Researcher: The target is nitrogen regulatory protein P-II from Pseudomonadota: MKEIKAFIHRNRVADVVHALRAAGFNNISVVDVKGMLKALDSREEQYSIEIGEKVIAEAKLELVCAADQVDLAVEVIRKNARTGRRHAGSIYVTGIDAAFPIDG

The starting nanobody, numbered sequentially along its chain, is: QVQLVESGGGLVQPGGSLRLSCAASGFNLDDDLLTWVRQAPGKGPEWIAVILGKLIQNRTDSTKGRFTISRDNAKNTLYLQMTSLKPEDTALYYCAKYSVGPGGRDYRGPGTQVTVSS

In silico complex, binder last:
Amino acid sequence: MKEIKAFIHRNRVADVVHALRAAGFNNISVVDVKGMLKALDSREEQYSIEIGEKVIAEAKLELVCAADQVDLAVEVIRKNARTGRRHAGSIYVTGIDAAFPIDG
Amino acid sequence: QVQLVESGGGLVQPGGSLRLSCAASGFNLDDDLLTWVRQAPGKGPEWIAVILGKLIQNRTDSTKGRFTISRDNAKNTLYLQMTSLKPEDTALYYCAKYSVGPGGRDYRGPGTQVTVSS
Repeated sequence: MKEIKAFIHRNRVADVVHALRAAGFNNISVVDVKGMLKALDSREEQYSIEIGEKVIAEAKLELVCAADQVDLAVEVIRKNARTGRRHAGSIYVTGIDAAFPIDG
Repeated sequence: QVQLVESGGGLVQPGGSLRLSCAASGFNLDDDLLTWVRQAPGKGPEWIAVILGKLIQNRTDSTKGRFTISRDNAKNTLYLQMTSLKPEDTALYYCAKYSVGPGGRDYRGPGTQVTVSS
């Protein structure tokens, strides 16, 4: 099994999640983040009082899938996370060594 | 203007075959996520298979091996080849397109009814 993490602009989250669900990926988690990475266009930067630095409003999408589904998930995210800017985010894929359901 | 129009549905006996067509206009089939979805009365939508570029994935275990998604770019048409049809395959079948960008540019067709009955 693989975990996919995607850091994308917050205004793209709805379209990306919708497309992932349409492609059959239903176990999706989304977390709002304040991005300090140079991966996104600086026109979207805002000052964060909490951090004391300029940040970009990003979302981190996380999903787990079978290894043979990774290419589809990545391509769905890539096509739907575009902002029309030079840099629109990053996607990371990691292996899962073990997974345990929490019953009850 | 984006349009999707399904055809090829109908009444068929169990064990039979059908080929559904989805004629597309207003976009390039290669660039977007394309899917066949079915919806039976009283059930939620069920994604059968998806295609994105060269990537094809079956999304429904009960149709895996029996239903095959494909496309013909020259005819701008998406297909669903259905074999070994069962009564539980009775549903409205439609194709859908999912694309990038703001403004909600998803499209679906009106669907074609498939009824599998003796």

Modeller: All structures and effects on binding here are computed rather than measured, and may be mistaken.

Researcher: What do V50Y and L55Y, both in the binder's CDR2, do?

Modeller: Predicted binding is weaker, so the baseline stays. V50 lies against the target's A23 and L72, and L55 against its D71 and E75. Two bulky rings may not fit against these helices, but the candidate has no reliable pose to show that.

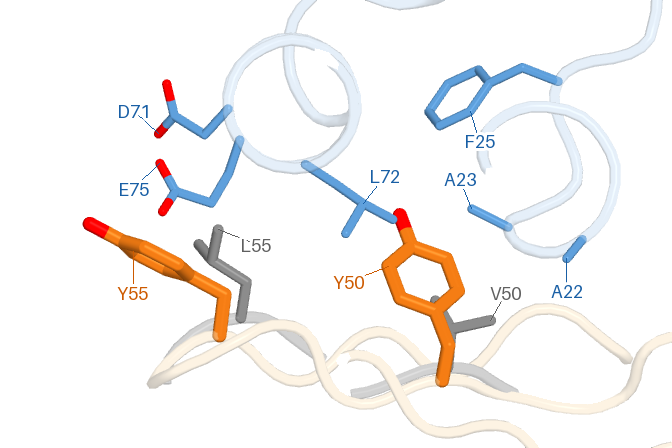
V50Y and L55Y are overlaid on the earlier pose, with old side chains gray, new ones orange and target residues, including A23, L72 and E75, blue. Here and below, any dashes link polar atoms that lie close in one sampled model; the text follows the consensus of the predictions, so the two can differ.

Researcher: How about Y98H in CDR3?

Modeller: Predicted binding is about the same, and the change is not kept. Tyrosine touches the target's H18 and A22, whereas the smaller histidine reaches only A22. The binder's W47 also stops resting on A22, yet these losses carry no clear cost.

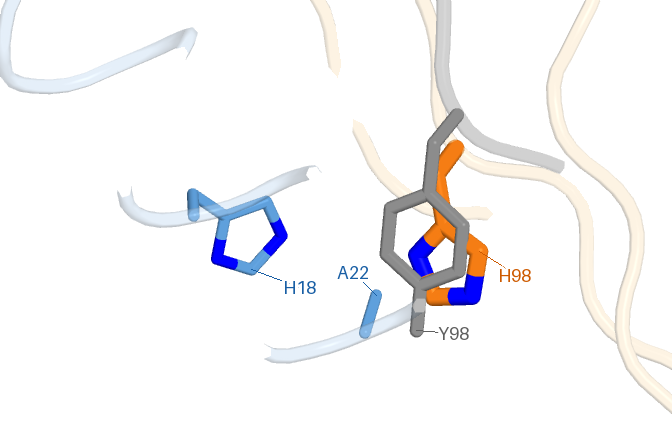
Y98H is shown beside target H18 and A22.

Researcher: And L55V in CDR2 with P102E in CDR3?

Modeller: This candidate is predicted to bind worse. In the baseline, L55 meets target D71 and E75, and P102 meets target R12. Glutamate might seem a natural partner for that arginine, but the candidate cannot be placed with confidence, so the cause remains open.

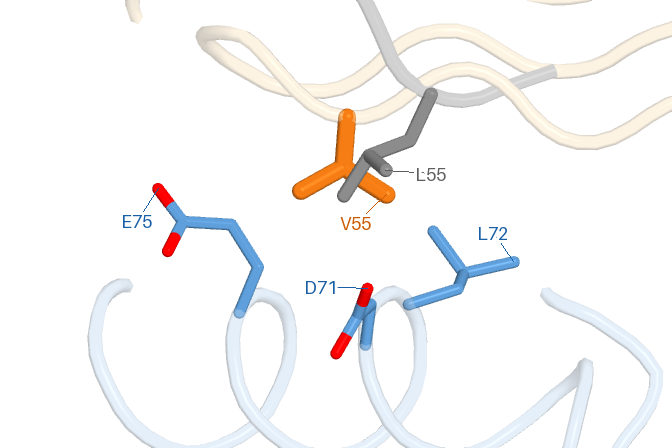
L55V appears with target D71, L72 and E75.

Researcher: What happens with D106E in CDR3?

Modeller: Predicted binding is stronger, and this becomes the baseline. Aspartate hydrogen-bonds to target H18, while the longer glutamate gives that up and only grazes target A22. Elsewhere, the binder's K64 gains a salt bridge to target D68, and its R59 a hydrogen bond to target Q69. Binder W47 shifts its packing from target A22 to G24, where R59 loses its own. The benefit may come from these distant adjustments.

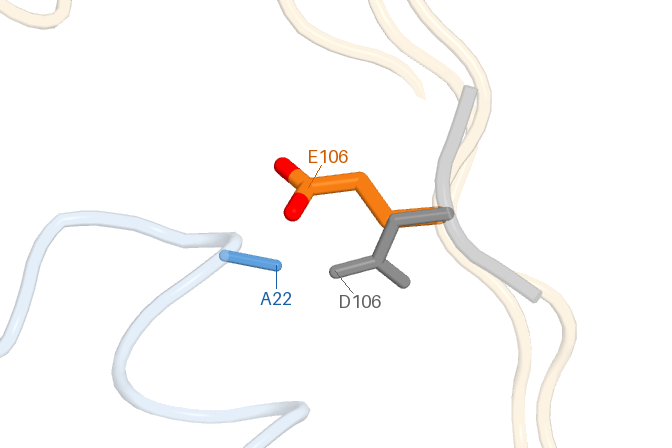
D106E is shown near target A22, with the old binder laid onto the new pose.

Researcher: With E106 in place, what about L55V and Y98P?

Modeller: Predicted binding is essentially unchanged, and the baseline stands. Valine keeps leucine's neighbors and adds target L72. Tyrosine covers target H18, A19 and A22, but proline only brushes A22. The pose shifts: binder V100 and P102 reach target H18, and the backbone of binder D30 bonds to target K79. That may offset hydrogen bonds lost by the binder's W47 and R59.

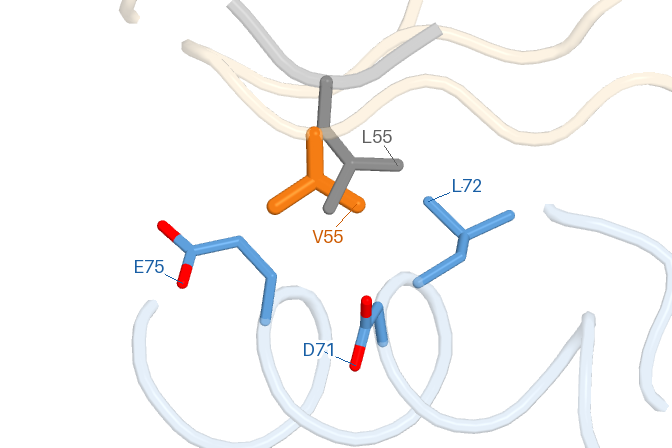
L55V is drawn against target D71, L72 and E75.

Researcher: What comes of Q57S in CDR2 together with P102Y in CDR3?

Modeller: The pair is computed to be favorable, and both are carried forward. Serine replaces glutamine's packing against target Q69 with a hydrogen bond and still touches target L72. Where proline skims target R12 and D15, tyrosine lies against R12 and hydrogen-bonds to the backbone of target R82. A broad ring with a polar tip plausibly suits that site, though either change could supply the gain.

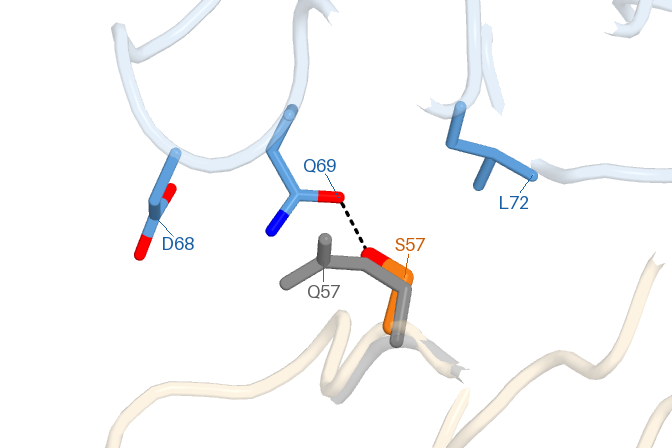
Q57S is shown among target D68, Q69 and L72.

Researcher: What does Y98H do on this baseline?

Modeller: Here it is predicted to bind worse, so tyrosine stays. Both rings touch target H18, A19 and A22, so the contacts do not explain the difference. A change tolerated in one background can be costly in another.

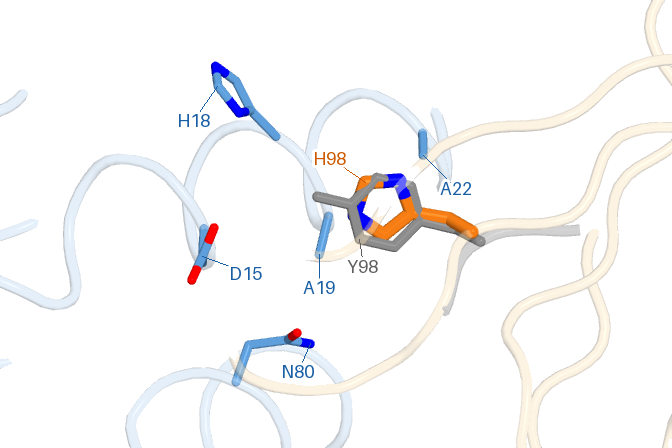
Y98H appears with target residues including H18, A19 and A22.

Researcher: And Y98W with G103N, also in CDR3?

Modeller: Together they are computed to be unfavorable. Tryptophan retains tyrosine's partners and adds a hydrogen bond to target N80, while asparagine preserves glycine's backbone bond to target D15. The binder's G101 and G104 even gain backbone bonds to target R12 and D15, respectively. These contacts do not account for the result, although larger residues might strain the loop.

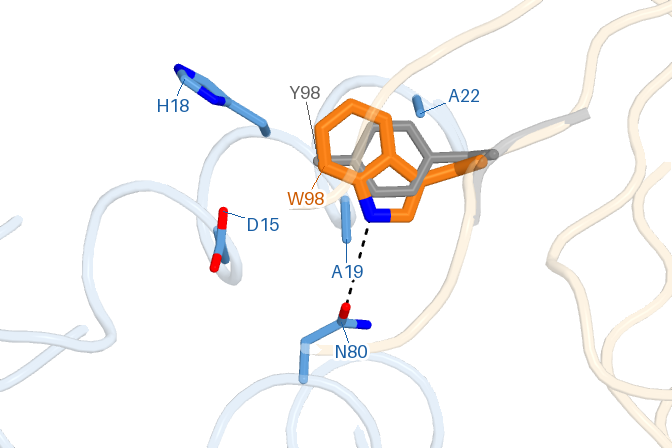
Y98W is shown near target D15, H18, A19, A22 and N80.

Researcher: How do N28T in CDR1 and S57V in CDR2 fare?

Modeller: The candidate is predicted to bind better and becomes the baseline. Neither asparagine nor threonine at 28 makes lasting contact with the target. Valine loses serine's hydrogen bond to target Q69 but stays against target L72. A small nonpolar side chain may suit that leucine better, though an indirect effect of N28T cannot be excluded.

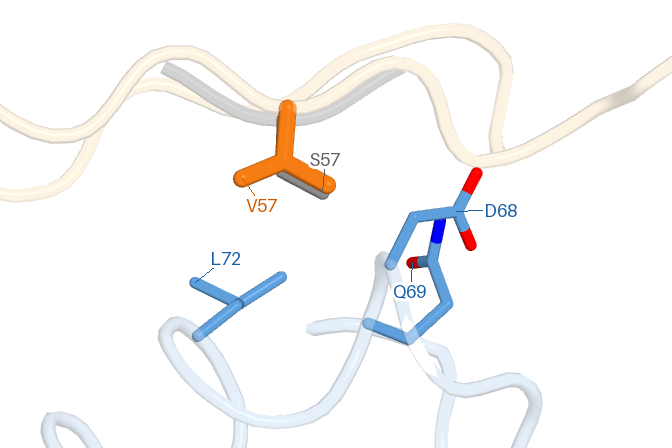
S57V is drawn with target D68, Q69 and L72.

Researcher: What about V57Q with Y102D?

Modeller: Predicted binding is far weaker. Glutamine keeps target L72, reaches Q69 and bonds to the backbone of D68. Aspartate, however, loses tyrosine's hold on target R12 and R82. Backbone bonds from binder N58 to target Q69 and binder G103 to target D15 also disappear. Losing the ring is a plausible cause, but the two changes are not separated.

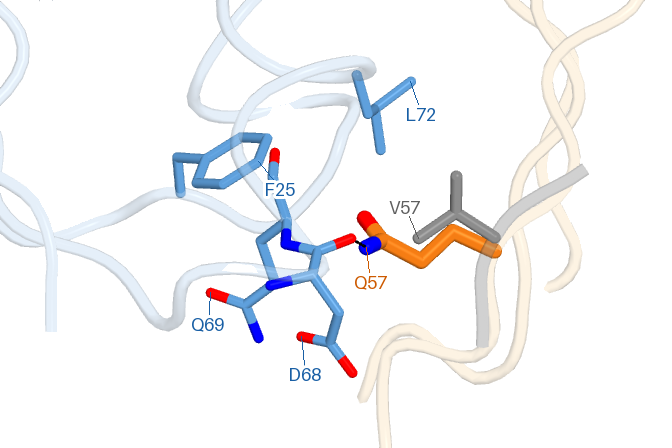
V57Q appears beside target F25, D68, Q69 and L72.

Researcher: What is the effect of R59L, in CDR2?

Modeller: It is computed to be unfavorable. Arginine hydrogen-bonds to the target's A23 and G24 backbones and to its Q69, while lying against F25 and Q69. Leucine has no side-chain donors and retains only the Q69 packing. Binder N58 also loses its bond to Q69, although binder V57 gains a contact there. Arginine's reach and hydrogen bonding both seem useful.

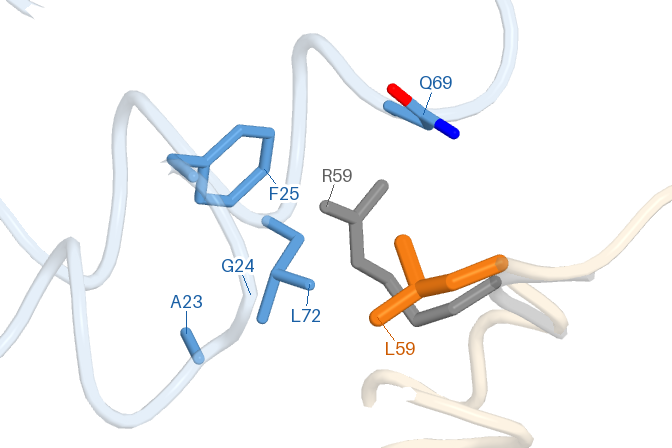
R59L is shown with target A23, G24, F25, Q69 and L72.

Researcher: And Y98S in CDR3?

Modeller: That candidate is predicted to bind worse. Tyrosine spans target H18, A19 and A22, whereas serine scarcely reaches A22. Keeping a hydroxyl apparently cannot replace the ring's coverage of this helix.

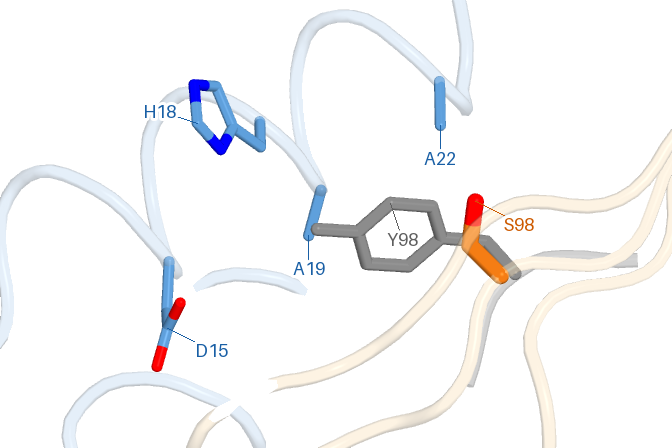
Y98S is drawn near target D15, H18, A19 and A22.

Researcher: How does R59T do alongside E106M?

Modeller: Predicted binding weakens. Methionine sits more fully against target A22 than glutamate does. Threonine, though, reduces arginine's network to a glancing contact with target Q69, and binder N58 loses its bond there. The extra nonpolar contact probably cannot repay those losses.

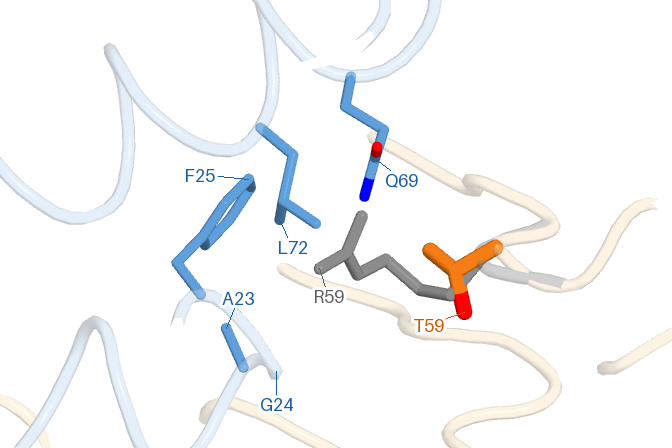
R59T appears among target A23, G24, F25, Q69 and L72.

Researcher: What if L55V is paired with R105K in CDR3?

Modeller: This pairing is computed to be unfavorable. Neither arginine nor lysine at 105 engages the target steadily. Binder V55 adds target L72 and binder V57 adds target Q69, but binder L52 loses L72. That may be a poor exchange, though the contribution of R105K is unknown.

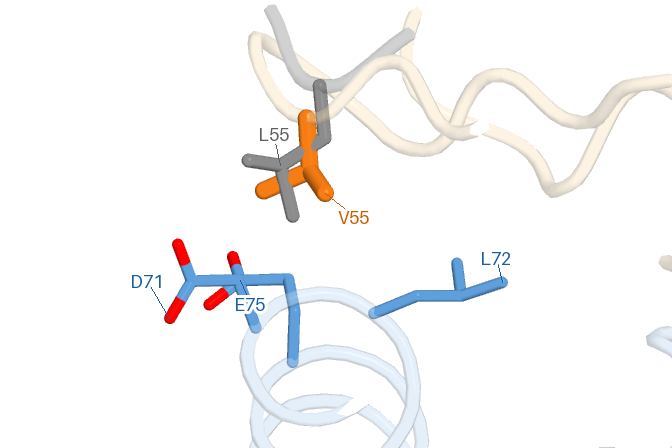
L55V is shown next to target D71, L72 and E75.

Researcher: What about R59S in CDR2 and G101E in CDR3?

Modeller: The candidate is predicted to bind much worse. Neither new residue holds a contact, so arginine's network and glycine's backbone bond to target N80 both vanish. The binder also loses its N58 bond to target Q69, its K64 salt bridge to target D68 and its V100 contact with target K79. Disrupting both loops together may explain the size of the drop.

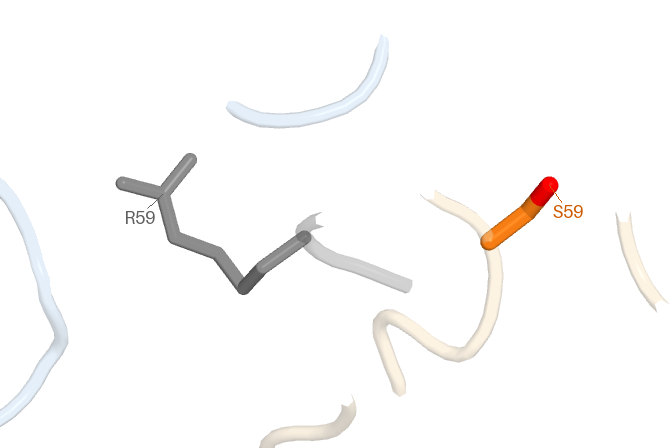
R59S is shown with the old binder laid onto the new pose and no target residue near enough to draw.

Researcher: And L55V with G101R?

Modeller: Predicted binding is much weaker. Valine again gains target L72 as binder L52 loses it. Arginine forfeits glycine's bond to target N80, and the binder's V100 and Y102 come away from target K79 and R12, with V100 now meeting target D15. Binder D61 also approaches the like-charged target D68. Since both charges at 101 accompany a lost bond, the loop may need glycine's small size or flexibility.

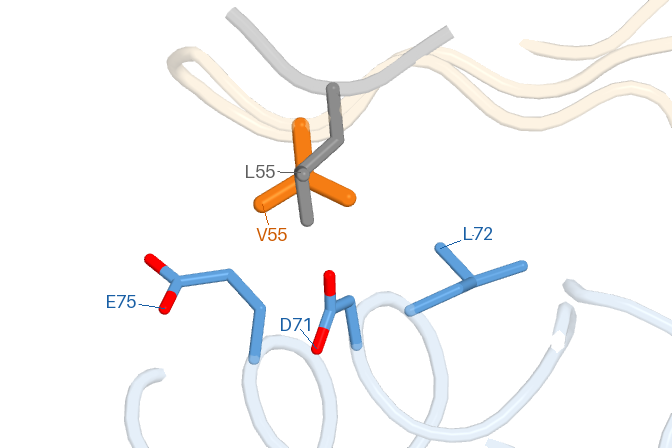
L55V is drawn alongside target D71, L72 and E75.

Researcher: What does L52R in CDR2 do?

Modeller: It is computed to be strongly unfavorable. Leucine nestles among target L72, E75, V76 and K79, while the arginine candidate has no dependable pose. Despite the nearby glutamate, a long charged side chain probably fits poorly against the nonpolar L72 and V76 and the positive K79.

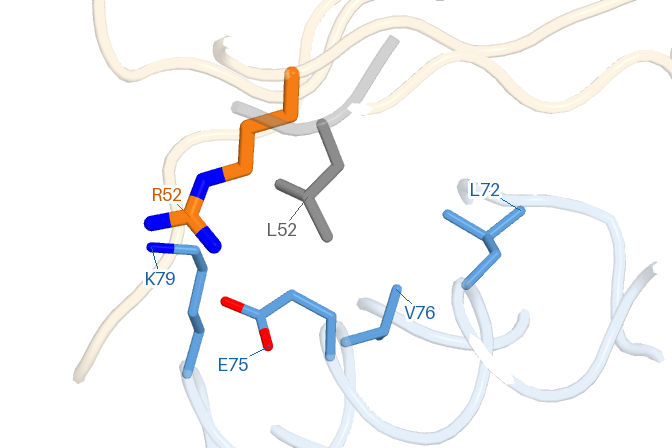
L52R is overlaid on the earlier pose beside target L72, E75, V76 and K79.

Researcher: How about L29I in CDR1 with Y102P in CDR3?

Modeller: This candidate is predicted to bind worse. Position 29 has no stable target contact with either residue. Proline gives up tyrosine's contacts with target R12 and R82 and merely brushes target D15. That again suggests the tyrosine matters, although L29I could contribute.

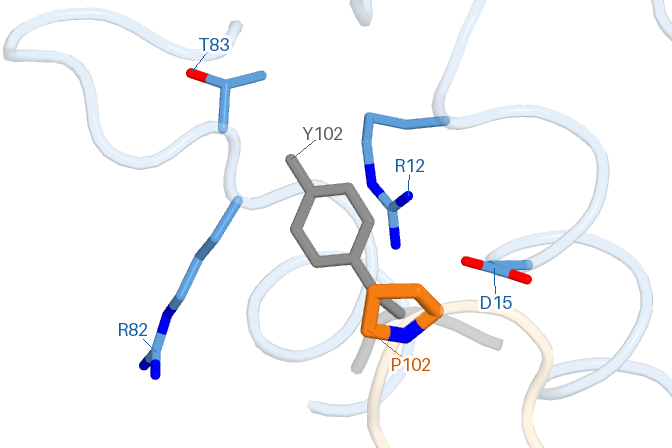
Y102P appears with target R12, D15, R82 and T83.

Researcher: And V50Q with R59E, both in CDR2?

Modeller: Predicted binding is far weaker, and the baseline stays. Glutamine puts a polar group where valine meets target L72. Glutamate reverses arginine's charge and cannot donate its hydrogen bonds to the target's A23 and G24 backbones. Either could hurt, but there is no trustworthy pose to check.

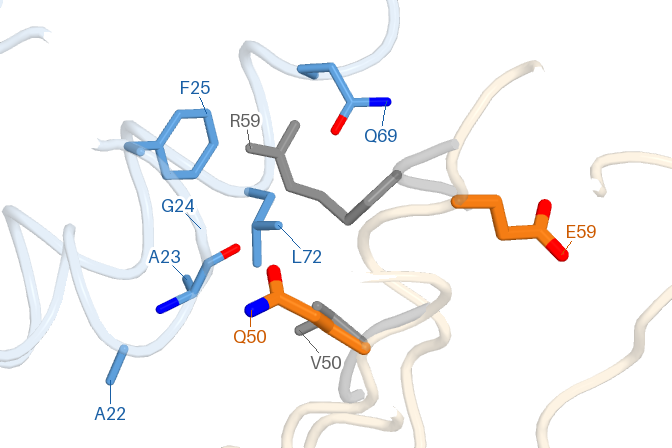
R59E and V50Q are overlaid on the earlier pose near target residues including A23, G24, Q69 and L72.

Researcher: Which design is best overall?

Modeller: The one carrying N28T, Q57V, P102Y and D106E relative to the start. It is predicted to bind far better than the starting nanobody, with moderate confidence in the interface. Its sequence is: QVQLVESGGGLVQPGGSLRLSCAASGFTLDDDLLTWVRQAPGKGPEWIAVILGKLIVNRTDSTKGRFTISRDNAKNTLYLQMTSLKPEDTALYYCAKYSVGYGGREYRGPGTQVTVSS

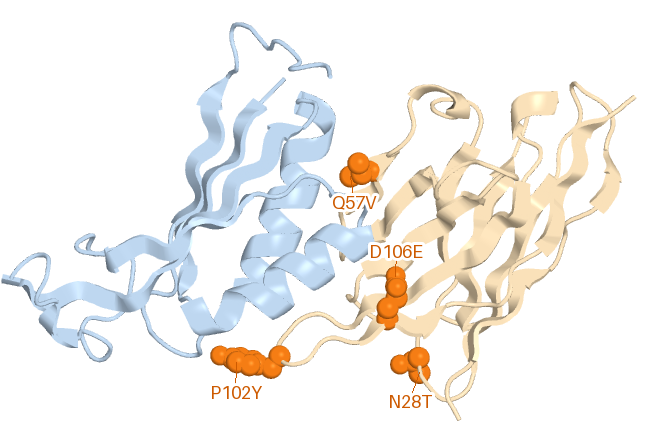
The final complex shows the target in pale blue and the binder in pale orange, with side chains that differ from the start as orange spheres.

Researcher: What does this target want from a binder?

Modeller: The predictions favor moderately sized nonpolar side chains along the target helix bearing L72, supplied by the binder's V50, L52, L55 and V57. Beside them, they favor arginine at 59, bonding to target A23, G24 and Q69. The binder's L33 and W47 cover target A22 and A23, and its K64 pairs with target D68, though no candidate varies those three.

In CDR3, the predictions favor tyrosine at 98 across target H18, A19 and A22, tyrosine at 102 against target R12, and glycines at 101 and 103, whose backbones bond to target N80 and D15. Glutamate is preferred to aspartate at 106, apparently indirectly.

Single changes argue against arginine at 52, leucine at 59, and serine or, in the later background, histidine at 98. Paired changes suggest, less firmly, avoiding tyrosines at 50 and 55, short or acidic residues at 59, charge at 101 and loss of the ring at 102. Extra contacts alone do not ensure stronger predicted binding, so judge each change by what happens across the whole interface.